# Mutations in an antibody Fv modelled against Bacillus response regulator aspartate phosphatase H

The binder covers a patch of Bacillus response regulator aspartate phosphatase H formed mainly by two helices, the acidic loop joining them and the nearby N-terminus. All structures here are computer models, and every verdict on whether a mutation strengthens, weakens or maintains binding is likewise calculated, not measured.

Target sequence: MEKVLSSHVGLKINEWYYHIQRFNVPDAEAYKEEIKSMLDHMEENQDLLLYFSLMEFRHKLMLDYLNPLENGKERANFKELAMKIKRDQEKLTGLLVLLQFFLRHV

Starting Fv: VH: EVQLVESGGGLVQPGGSLRLSCAASGFDIRYRRIHWVRQAPGKGLEWVASISVLIERIYYADSVKGRFTISADTSKNTAYLQMNSLRAEDTAVYYCARTMSSNSDDNGFYLDYWGQGTLVTVSS VL: DIQMTQSPSSLSASVGDRVTITCRASQSISSGVAWYQQKPGKAPKLLIYSDSILQSGVPSRFSGSRSGTDFTLTISSLQPEDFATYYCQQHDGDTRPWTFGQGTKVEIK

A model of the two together, with the target as the first chain:
Amino acid sequence: MEKVLSSHVGLKINEWYYHIQRFNVPDAEAYKEEIKSMLDHMEENQDLLLYFSLMEFRHKLMLDYLNPLENGKERANFKELAMKIKRDQEKLTGLLVLLQFFLRHV
Amino acid sequence: EVQLVESGGGLVQPGGSLRLSCAASGFDIRYRRIHWVRQAPGKGLEWVASISVLIERIYYADSVKGRFTISADTSKNTAYLQMNSLRAEDTAVYYCARTMSSNSDDNGFYLDYWGQGTLVTVSS
Amino acid sequence: DIQMTQSPSSLSASVGDRVTITCRASQSISSGVAWYQQKPGKAPKLLIYSDSILQSGVPSRFSGSRSGTDFTLTISSLQPEDFATYYCQQHDGDTRPWTFGQGTKVEIK
């Protein structure tokens, strides 16, 4: 099996985000599963795992937006999701700067 | 400080069940692969199971597949090993351990922190 | 499955001796090998990872190397506190079981 590079995973997470932004659920789901497989075949990388976690949150938000009727709990969760995304965006900005630096020096 | 503390060991009859806990502190188990490794009295180390919570990956040694279940509760920062259909050969000290992480692309899967172990004895 | 065979299974040596422990993989592995030290009644402790990199706090008398499928742990000048059992460990991403060698017990005369 070819060695999984952290720079390649970072790029795949960016592509995952691209499909999330366009509400392309089939491709977003495929990227999410591919990225999980890549992370399983590399050493533990805490920055990548955090980035993955934040993007998974955006993925769930995409799904929630597309299917707002899920047993009447949709509106109760919206404020919690928004606050969580805002907090995670502050962390994500730091991670994106780090990933851009890493990609530039690969 | 990073710590892993196993608990739940004891004496159990063949065919019985037991649940082990691995309480972690000093790190978030969502972001580290957790392993169970056992050591029979006077014998070597044997890997049993692993879990990566965030990427949803679980693996078992062939010797325990179908009988043991690894799980985690992130709200308690604790991993578990549910052991069913226990046999005499399952008698061992059970350790939990976590994988090392680094910023390089070339470190394998190494166990940088271990608990002190909990003894499981399967005897009639 | 990849087997890791350690040799010798036990040895006795004097303080100051150079000690060499070998671990042989049953087939080629692309990932690094780790070495663990376990003292009686204690959990294992990581000594070396990625074949040759010392874990923080490990004395420089310990070293590791790789030659093909042979992996070597060397203690250049054995100390009384080095009495322990040593295990090699591998994980190749394609094989899935994390595999330990059977251990080498080092006794100090």
């Amino acid at each position: 099996m070819e060695k999984v590079l952290s720079s390649h995973v970072g790029l795949k997470i960016n592509e995952w985000y691209y499909h999330i932004q366009r509400f392309n659920v089939p491709d977003a789901e495929a990227y999410k599963e591919e990225i999980k497989s890549m992370l399983d075949h590399m050493e533990e990388n805490q920055d990548l795992l955090l980035y993955f976690s934040l993007m998974e949150f955006r993925h769930k938000l995409m799904l929630d937006y597309l299917n707002p009727l899920e047993n009447g709990k949709e509106r109760a969760n919206f404020k919690e999701l928004a606050m969580k995304i805002k907090r995670d965006q502050e962390k994500l900005t730091g991670l994106l700067v780090l990933l851009q630096f890493f990609l530039r020096h690969v | 400080e990073v710590q892993l503390v196993e608990s739940g060991g004891g004496l159990v009859q063949p065919g019985g069940s037991l649940r082990l806990s691995c309480a972690a502190s000093g790190f978030d188990i969502r972001y580290r692969r957790i392993h169970w490794v056992r050591q029979a009295p006077g014998k070597g180390l044997e890997w049993v199971a692993s879990i990566s919570v965030l990427i949803e990956r679980i693996y078992y040694a062939d010797s325990v597949k179908g009988r043991f279940t690894i799980s985690a509760d992130t709200s308690k920062n604790t991993a578990y090993l549910q052991m069913n259909s226990l046999r005499a050969e399952d008698t061992a000290v059970y350790y939990c351990a976590r994988t090392m992480s680094s910023n390089s692309d070339d470190n394998g899967f190494y166990l940088d922190y271990w608990g002190q172990g909990t003894l499981v004895t399967v005897s009639s | 499955d990849i087997q890791m065979t350690q040799s010798p299974s036990s040895l006795s040596a004097s303080v100051g001796d150079r000690v060499t422990i070998t671990c042989r993989a049953s087939q080629s592995i692309s990932s690094g090998v780790a070495w663990y030290q376990q003292k009686p009644g204690k959990a294992p402790k990581l000594l070396i990872y990625s074949d040759s990199i010392l874990q923080s706090g490990v004395p420089s008398r310990f070293s590791g190397s790789r030659s093909g499928t042979d992996f070597t742990l060397t203690i250049s000048s054995l100390q009384p506190e080095d009495f322990a059992t040593y295990y090699c460990q591998q994980h190749d991403g394609d094989t899935r079981p994390w595999t330990f060698g059977q251990g080498t017990k080092v006794e100090i005369k």

HC and LC denote the binder's heavy and light chains, and numbering is sequential along each chain. Each round mutates the incumbent, the best design so far, and is compared with it.

## Round 1: HC N107D

HC N107D, in CDR-H3, is predicted to diminish binding greatly. HC Asn107 lies against target Glu43 and hydrogen-bonds to it through its own backbone. The variant cannot be docked reliably, but a new negative charge beside that glutamate is a likely cause. The starting design remains the incumbent.

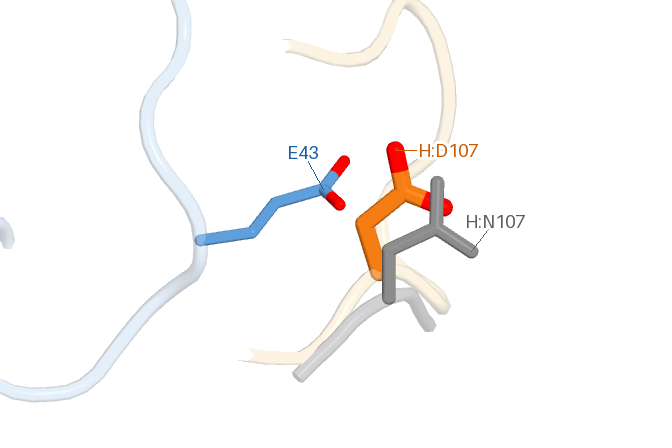
HC N107D near target Glu43, overlaid on the incumbent's pose, with the old side chain gray, the new one orange and target residues blue. Only one of the repeated predictions is pictured each time, with dashes for its possible hydrogen bonds; a bond that most other predictions lack is treated as absent in the text.

## Round 2: HC L54V

Predicted binding is stronger with HC L54V, in CDR-H2. The leucine rests against target Leu49, Phe52 and Ser53, and the shorter valine keeps Phe52 and Ser53. In CDR-H1, HC Tyr31 gains contact with target Leu50 and loses its backbone hydrogen bond to target Gln46, which now bonds to HC Arg32. HC Arg30 comes near the like-charged target Lys84.

A smaller hydrophobic side chain may let the neighboring loops settle better against this helix. The variant becomes the incumbent.

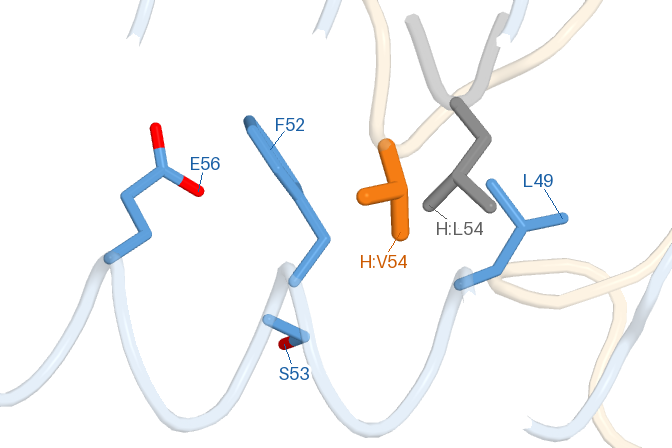
HC L54V with target Leu49, Phe52, Ser53 and Glu56.

## Round 3: HC S101R

HC S101R, in CDR-H3, is computed to be highly unfavorable. HC Ser101 sits against target Gln46 and hydrogen-bonds to its backbone, whereas the arginine variant has no dependable pose. Although the surrounding surface is acidic, a site this close to the target's main chain probably lacks room for arginine. Serine stays.

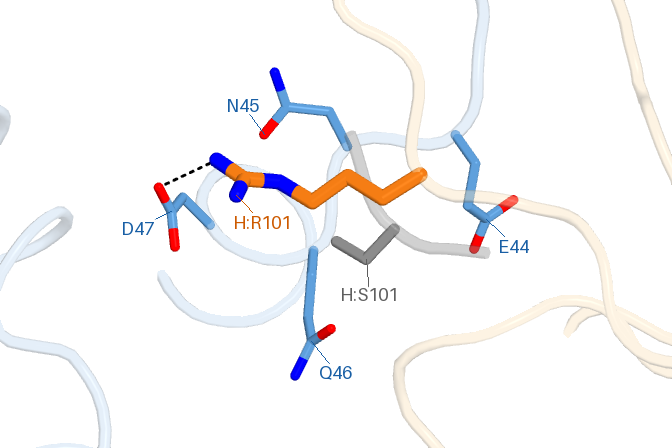
HC S101R with target Glu44, Asn45, Gln46 and Asp47.

## Round 4: HC S101R and LC R96Y

Pairing HC S101R with LC R96Y, in CDR-L3, makes predicted binding much weaker. LC Arg96 forms a salt bridge with target Asp40 that neutral tyrosine cannot reproduce, and the resulting complex is too uncertain to inspect. Since HC S101R is already damaging alone, the tyrosine's own effect is unknown. Neither is kept.

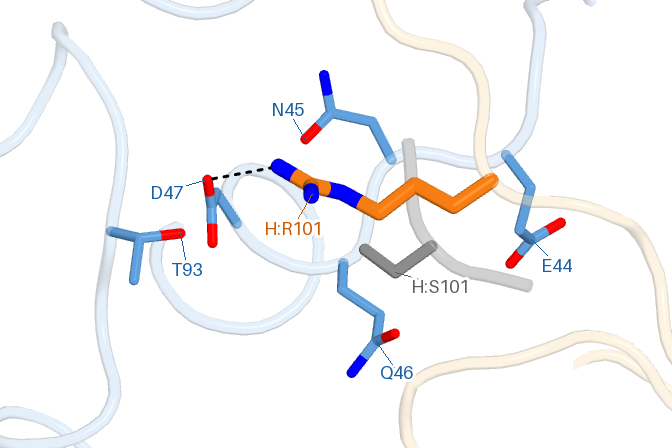
HC S101R with target Glu44, Asn45, Gln46, Asp47 and Thr93.

## Round 5: HC R33K and HC I55F

Together, HC R33K and HC I55F are predicted to diminish binding sharply. HC Arg33, in CDR-H1, forms salt bridges with target Asp40 and Glu44 and a hydrogen bond to the backbone of target Leu39. HC Ile55, in CDR-H2, fits against target Lys36, Leu39 and Asp40.

Lysine offers fewer hydrogen-bond donors and phenylalanine adds bulk. Either could disturb the fit, and no trustworthy model emerges to distinguish them. The incumbent stands.

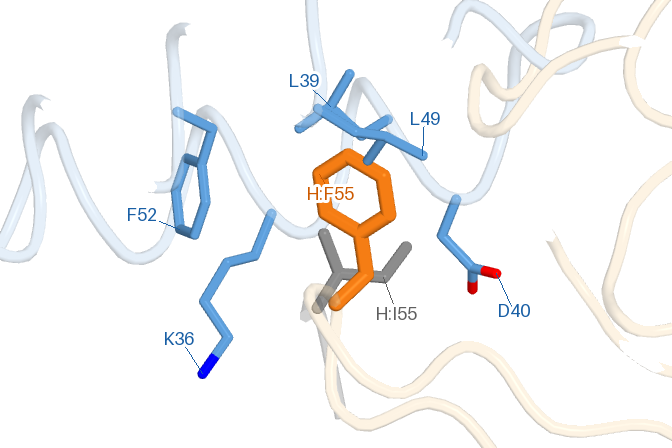
HC I55F overlaid on the incumbent's pose, with target Lys36, Leu39, Asp40, Leu49 and Phe52.

## Round 6: HC R33F and LC R96H

The combination of HC R33F and LC R96H is computed to be very unfavorable. Both arginines pair with target Asp40, and HC Arg33 also with target Glu44. Uncharged phenylalanine and mostly neutral histidine would leave these carboxylates less well compensated, which may be why the variant finds no settled position. Their separate effects are unresolved, and both are discarded.

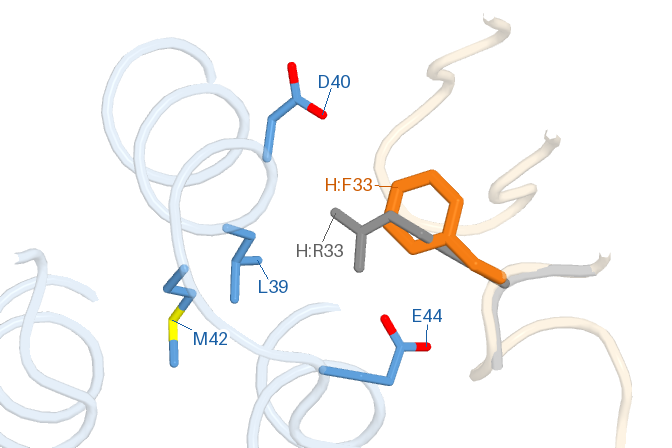
HC R33F overlaid on the incumbent's pose, with target Leu39, Asp40, Met42 and Glu44.

## Round 7: HC R33Y

With HC R33Y alone, predicted binding is far weaker. Tyrosine can donate a hydrogen bond but cannot replace the arginine's salt bridges to target Asp40 and Glu44. Its placement is uncertain, so a poor fit of the ring is also possible. Arginine is retained.

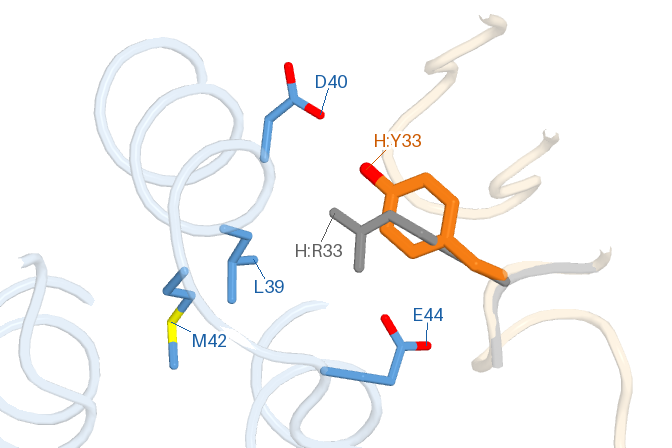
HC R33Y overlaid on the incumbent's pose, with target Leu39, Asp40, Met42 and Glu44.

## Round 8: HC R32K and HC R57H

HC R32K with HC R57H is predicted to diminish binding substantially. HC Arg32 hydrogen-bonds to target Gln46, while HC Arg57, in CDR-H2, forms a salt bridge with target Asp40 despite lying near target Lys36. The shorter replacements might miss these partners, but the variant's pose is unreliable and neither mutation can be singled out. Both are dropped.

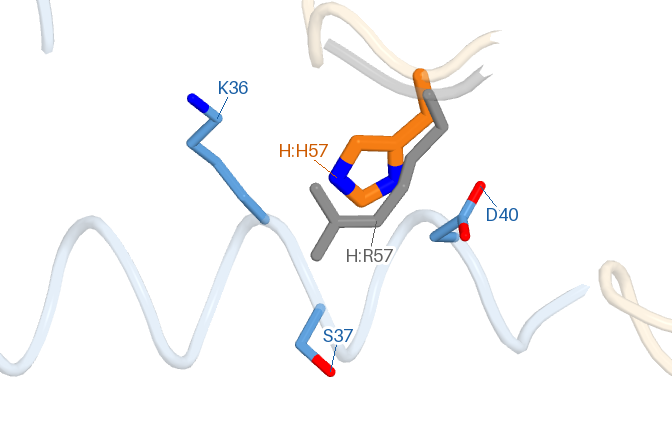
HC R57H with target Lys36, Ser37 and Asp40.

## Round 9: HC D105N

HC D105N, in CDR-H3, is computed to be strongly unfavorable. HC Asp105 touches target Leu5, hydrogen-bonds to target Ser6 and uses its backbone to bond with target Lys3 and Glu43. Asparagine has a similar shape and should ease repulsion from Glu43, yet the variant yields no credible complex. The contacts do not explain this result, and the incumbent is unchanged.

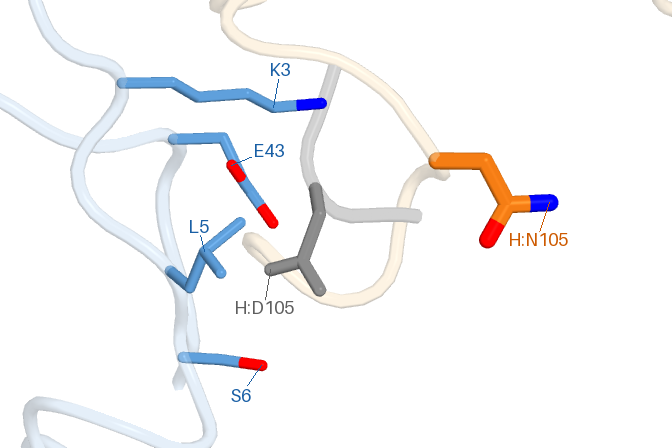
HC D105N overlaid on the incumbent's pose, with target Lys3, Leu5, Ser6 and Glu43.

## Round 10: HC R33K

Predicted binding is much weaker with HC R33K alone. Lysine preserves the charge, but the Fv can no longer be placed with confidence. Taken with the aromatic replacements, this suggests that the site needs arginine's long reach and flat, charged guanidinium to engage target Asp40, Glu44 and the Leu39 backbone together. Lysine is not adopted.

This mutation could account for round 5 by itself, leaving the effect of HC I55F open.

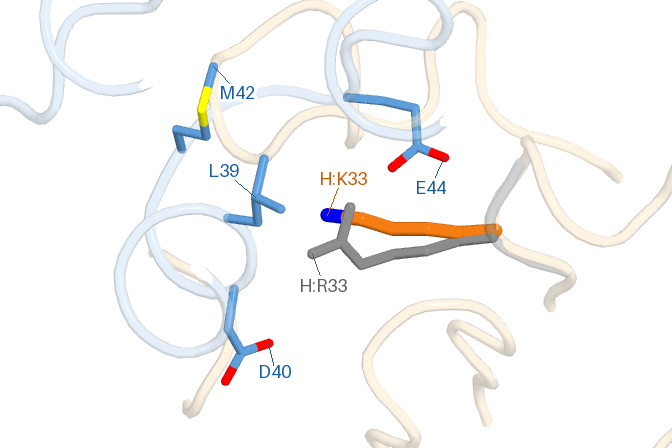
HC R33K overlaid on the incumbent's pose, with target Leu39, Asp40, Met42 and Glu44.

## Round 11: HC Y31G and HC V54T

HC Y31G plus HC V54T is predicted to diminish binding severely. HC Tyr31 covers target Gln46, Leu49, Leu50 and Ser53, and HC Val54 meets target Phe52 and Ser53. Glycine removes the ring, and threonine brings a hydroxyl to a largely nonpolar site. The variant's geometry is unresolved, but lost hydrophobic burial at either position would fit the result. Neither is carried forward.

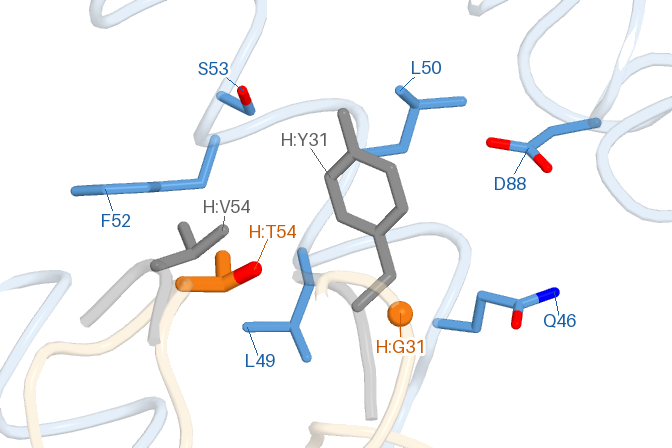
HC Y31G and HC V54T overlaid on the incumbent's pose, with target Gln46, Leu49, Leu50, Phe52, Ser53 and Asp88.

## Round 12: HC S101V

HC S101V is computed to be unfavorable, though less so than arginine at this position. Valine touches target Glu44 and Gln46 but lacks serine's hydrogen bond to the Gln46 backbone. HC Ser102 also loses its main-chain bond with target Glu44, and HC Asp105 its contact with target Leu5. Close packing against Glu44 passes from HC Arg33 to HC Arg32.

Both substitutions at HC position 101 point to a need for a small, polar side chain, and serine stays.

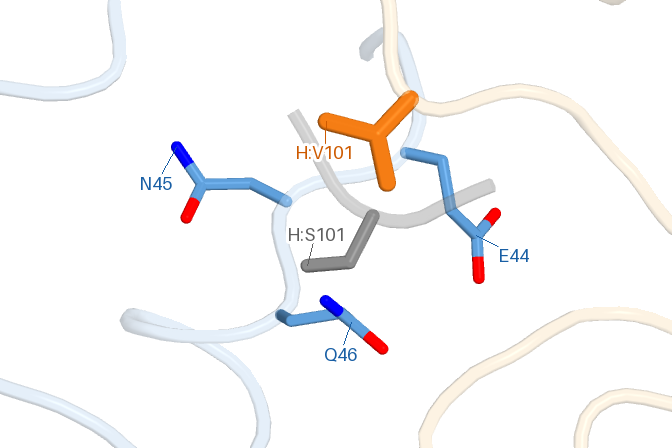
HC S101V with target Glu44, Asn45 and Gln46.

## Round 13: HC R32I and HC R57Y

Predicted binding is far weaker when HC R32I accompanies HC R57Y. Isoleucine cannot make the side-chain hydrogen bond to target Gln46, nor tyrosine the salt bridge to target Asp40, and the variant has no convincing binding mode. As in round 8, both arginines change together, so their individual importance is unclear. Both remain in the incumbent.

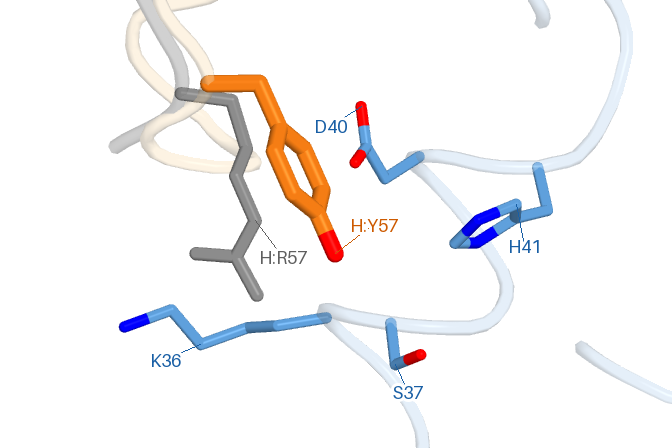
HC R57Y overlaid on the incumbent's pose, with target Lys36, Ser37, Asp40 and His41.

## Round 14: HC R30Y and HC D105G

HC R30Y with HC D105G is predicted to boost binding. HC Arg30 lies near the positive target residues Lys84 and Arg87, and tyrosine keeps the Lys84 contact without that charge. HC Gly105 gives up the contacts with target Leu5 and Ser6, but retains the backbone bonds to target Lys3 and Glu43 and removes a negative charge beside the latter.

HC Tyr31 regains its backbone bond to target Gln46, HC Val54 reaches target Leu49, and HC Ser101 bonds to the backbone of target Glu44. Meanwhile, HC Arg32 loses its bond to target Gln46, and HC Arg33 loses its bond to target Leu39 and its close packing against target Glu44.

Relief of repulsion is plausible, but charge removal alone does not help at HC position 105, as D105N shows. Glycine's flexibility may matter, or the gain may come from the tyrosine. The pair is carried into the new incumbent.

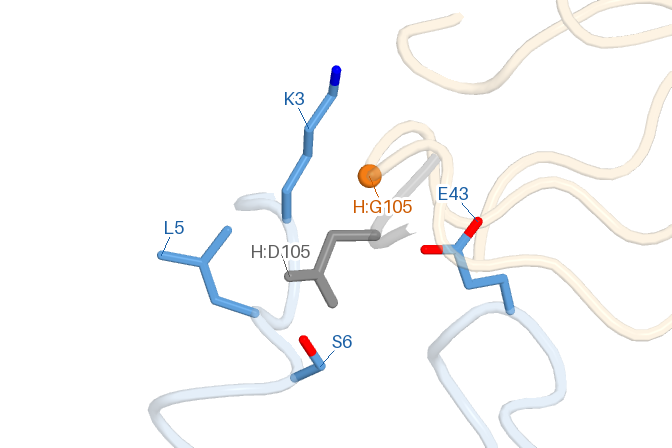
HC D105G with target Lys3, Leu5, Ser6 and Glu43.

## Round 15: HC N107D and HC G108T

HC N107D with HC G108T, both in CDR-H3, is computed to be highly unfavorable. In the incumbent, HC Asn107 hydrogen-bonds to the backbones of target Val4 and Glu43 and rests against target Met42. Aspartate loses these interactions and lies against the like-charged Glu43. HC Gly108 only grazes target Glu43, and threonine brushes both it and Glu44.

HC Ser102 and Ser104 also lose their hydrogen bonds to target Glu43. Repulsion by the aspartate would agree with round 1, although the threonine's share is unknown. The incumbent is retained.

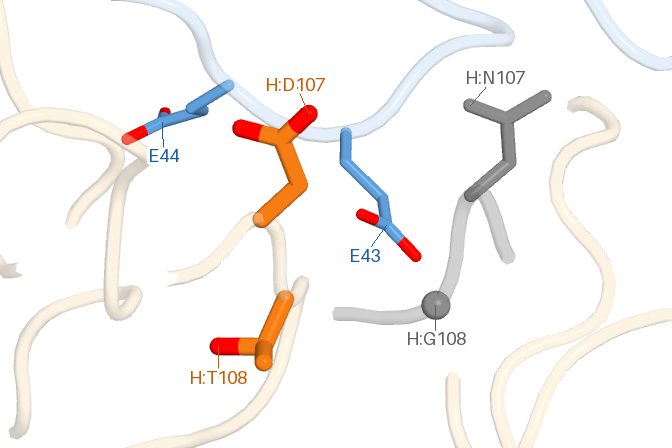
HC N107D and HC G108T with target Glu43 and Glu44, the incumbent overlaid on the variant's pose.

## The resulting design

The best design overall is the round 14 variant, carrying HC R30Y, L54V and D105G with an unchanged LC. Its predicted binding is far stronger than that of the starting Fv, and its interface is modelled with moderate confidence.

Final Fv: VH: EVQLVESGGGLVQPGGSLRLSCAASGFDIYYRRIHWVRQAPGKGLEWVASISVVIERIYYADSVKGRFTISADTSKNTAYLQMNSLRAEDTAVYYCARTMSSNSGDNGFYLDYWGQGTLVTVSS VL: DIQMTQSPSSLSASVGDRVTITCRASQSISSGVAWYQQKPGKAPKLLIYSDSILQSGVPSRFSGSRSGTDFTLTISSLQPEDFATYYCQQHDGDTRPWTFGQGTKVEIK

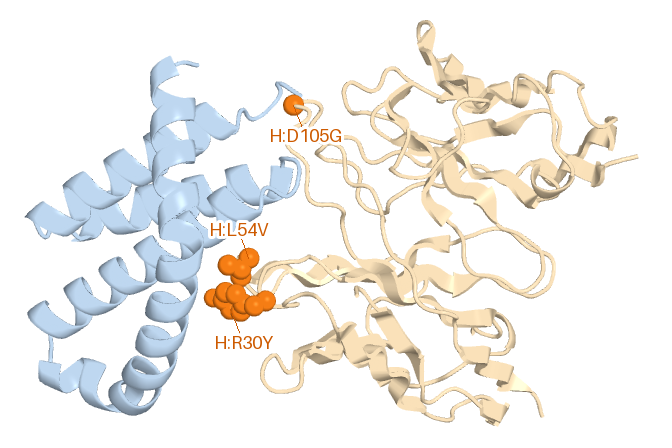
The whole final complex, with the target pale blue, the binder pale orange and side chains that differ from the start as orange spheres.

## What this target wants from a binder

The predictions favor arginine facing target Asp40 and Glu44. The evidence is clearest at HC Arg33, where neither lysine nor tyrosine substitutes. HC Arg57 and LC Arg96 also pair with target Asp40, and HC Arg32 lies against target Gln46, but these three are tested only in double mutants.

Along the target segment from Glu43 to Gln46, the models favor compact, neutral hydrogen-bonding side chains: HC Ser101 and Asn107, supported by the untested HC Ser102 and Ser104. The helical face bearing target Leu49, Leu50 and Phe52 appears to suit hydrophobic cover from HC Tyr31, Val54 and Ile55, with valine preferred to leucine at HC position 54. HC Tyr30 beside target Lys84 and HC Gly105 beside target Glu43 are favored as a pair.

The predictions argue against aspartate at HC position 107, larger or nonpolar side chains at HC position 101, and stripping hydrophobic cover from the helix. They also warn against assuming that a conservative swap is harmless, since HC R33K and HC D105N each greatly weaken predicted binding.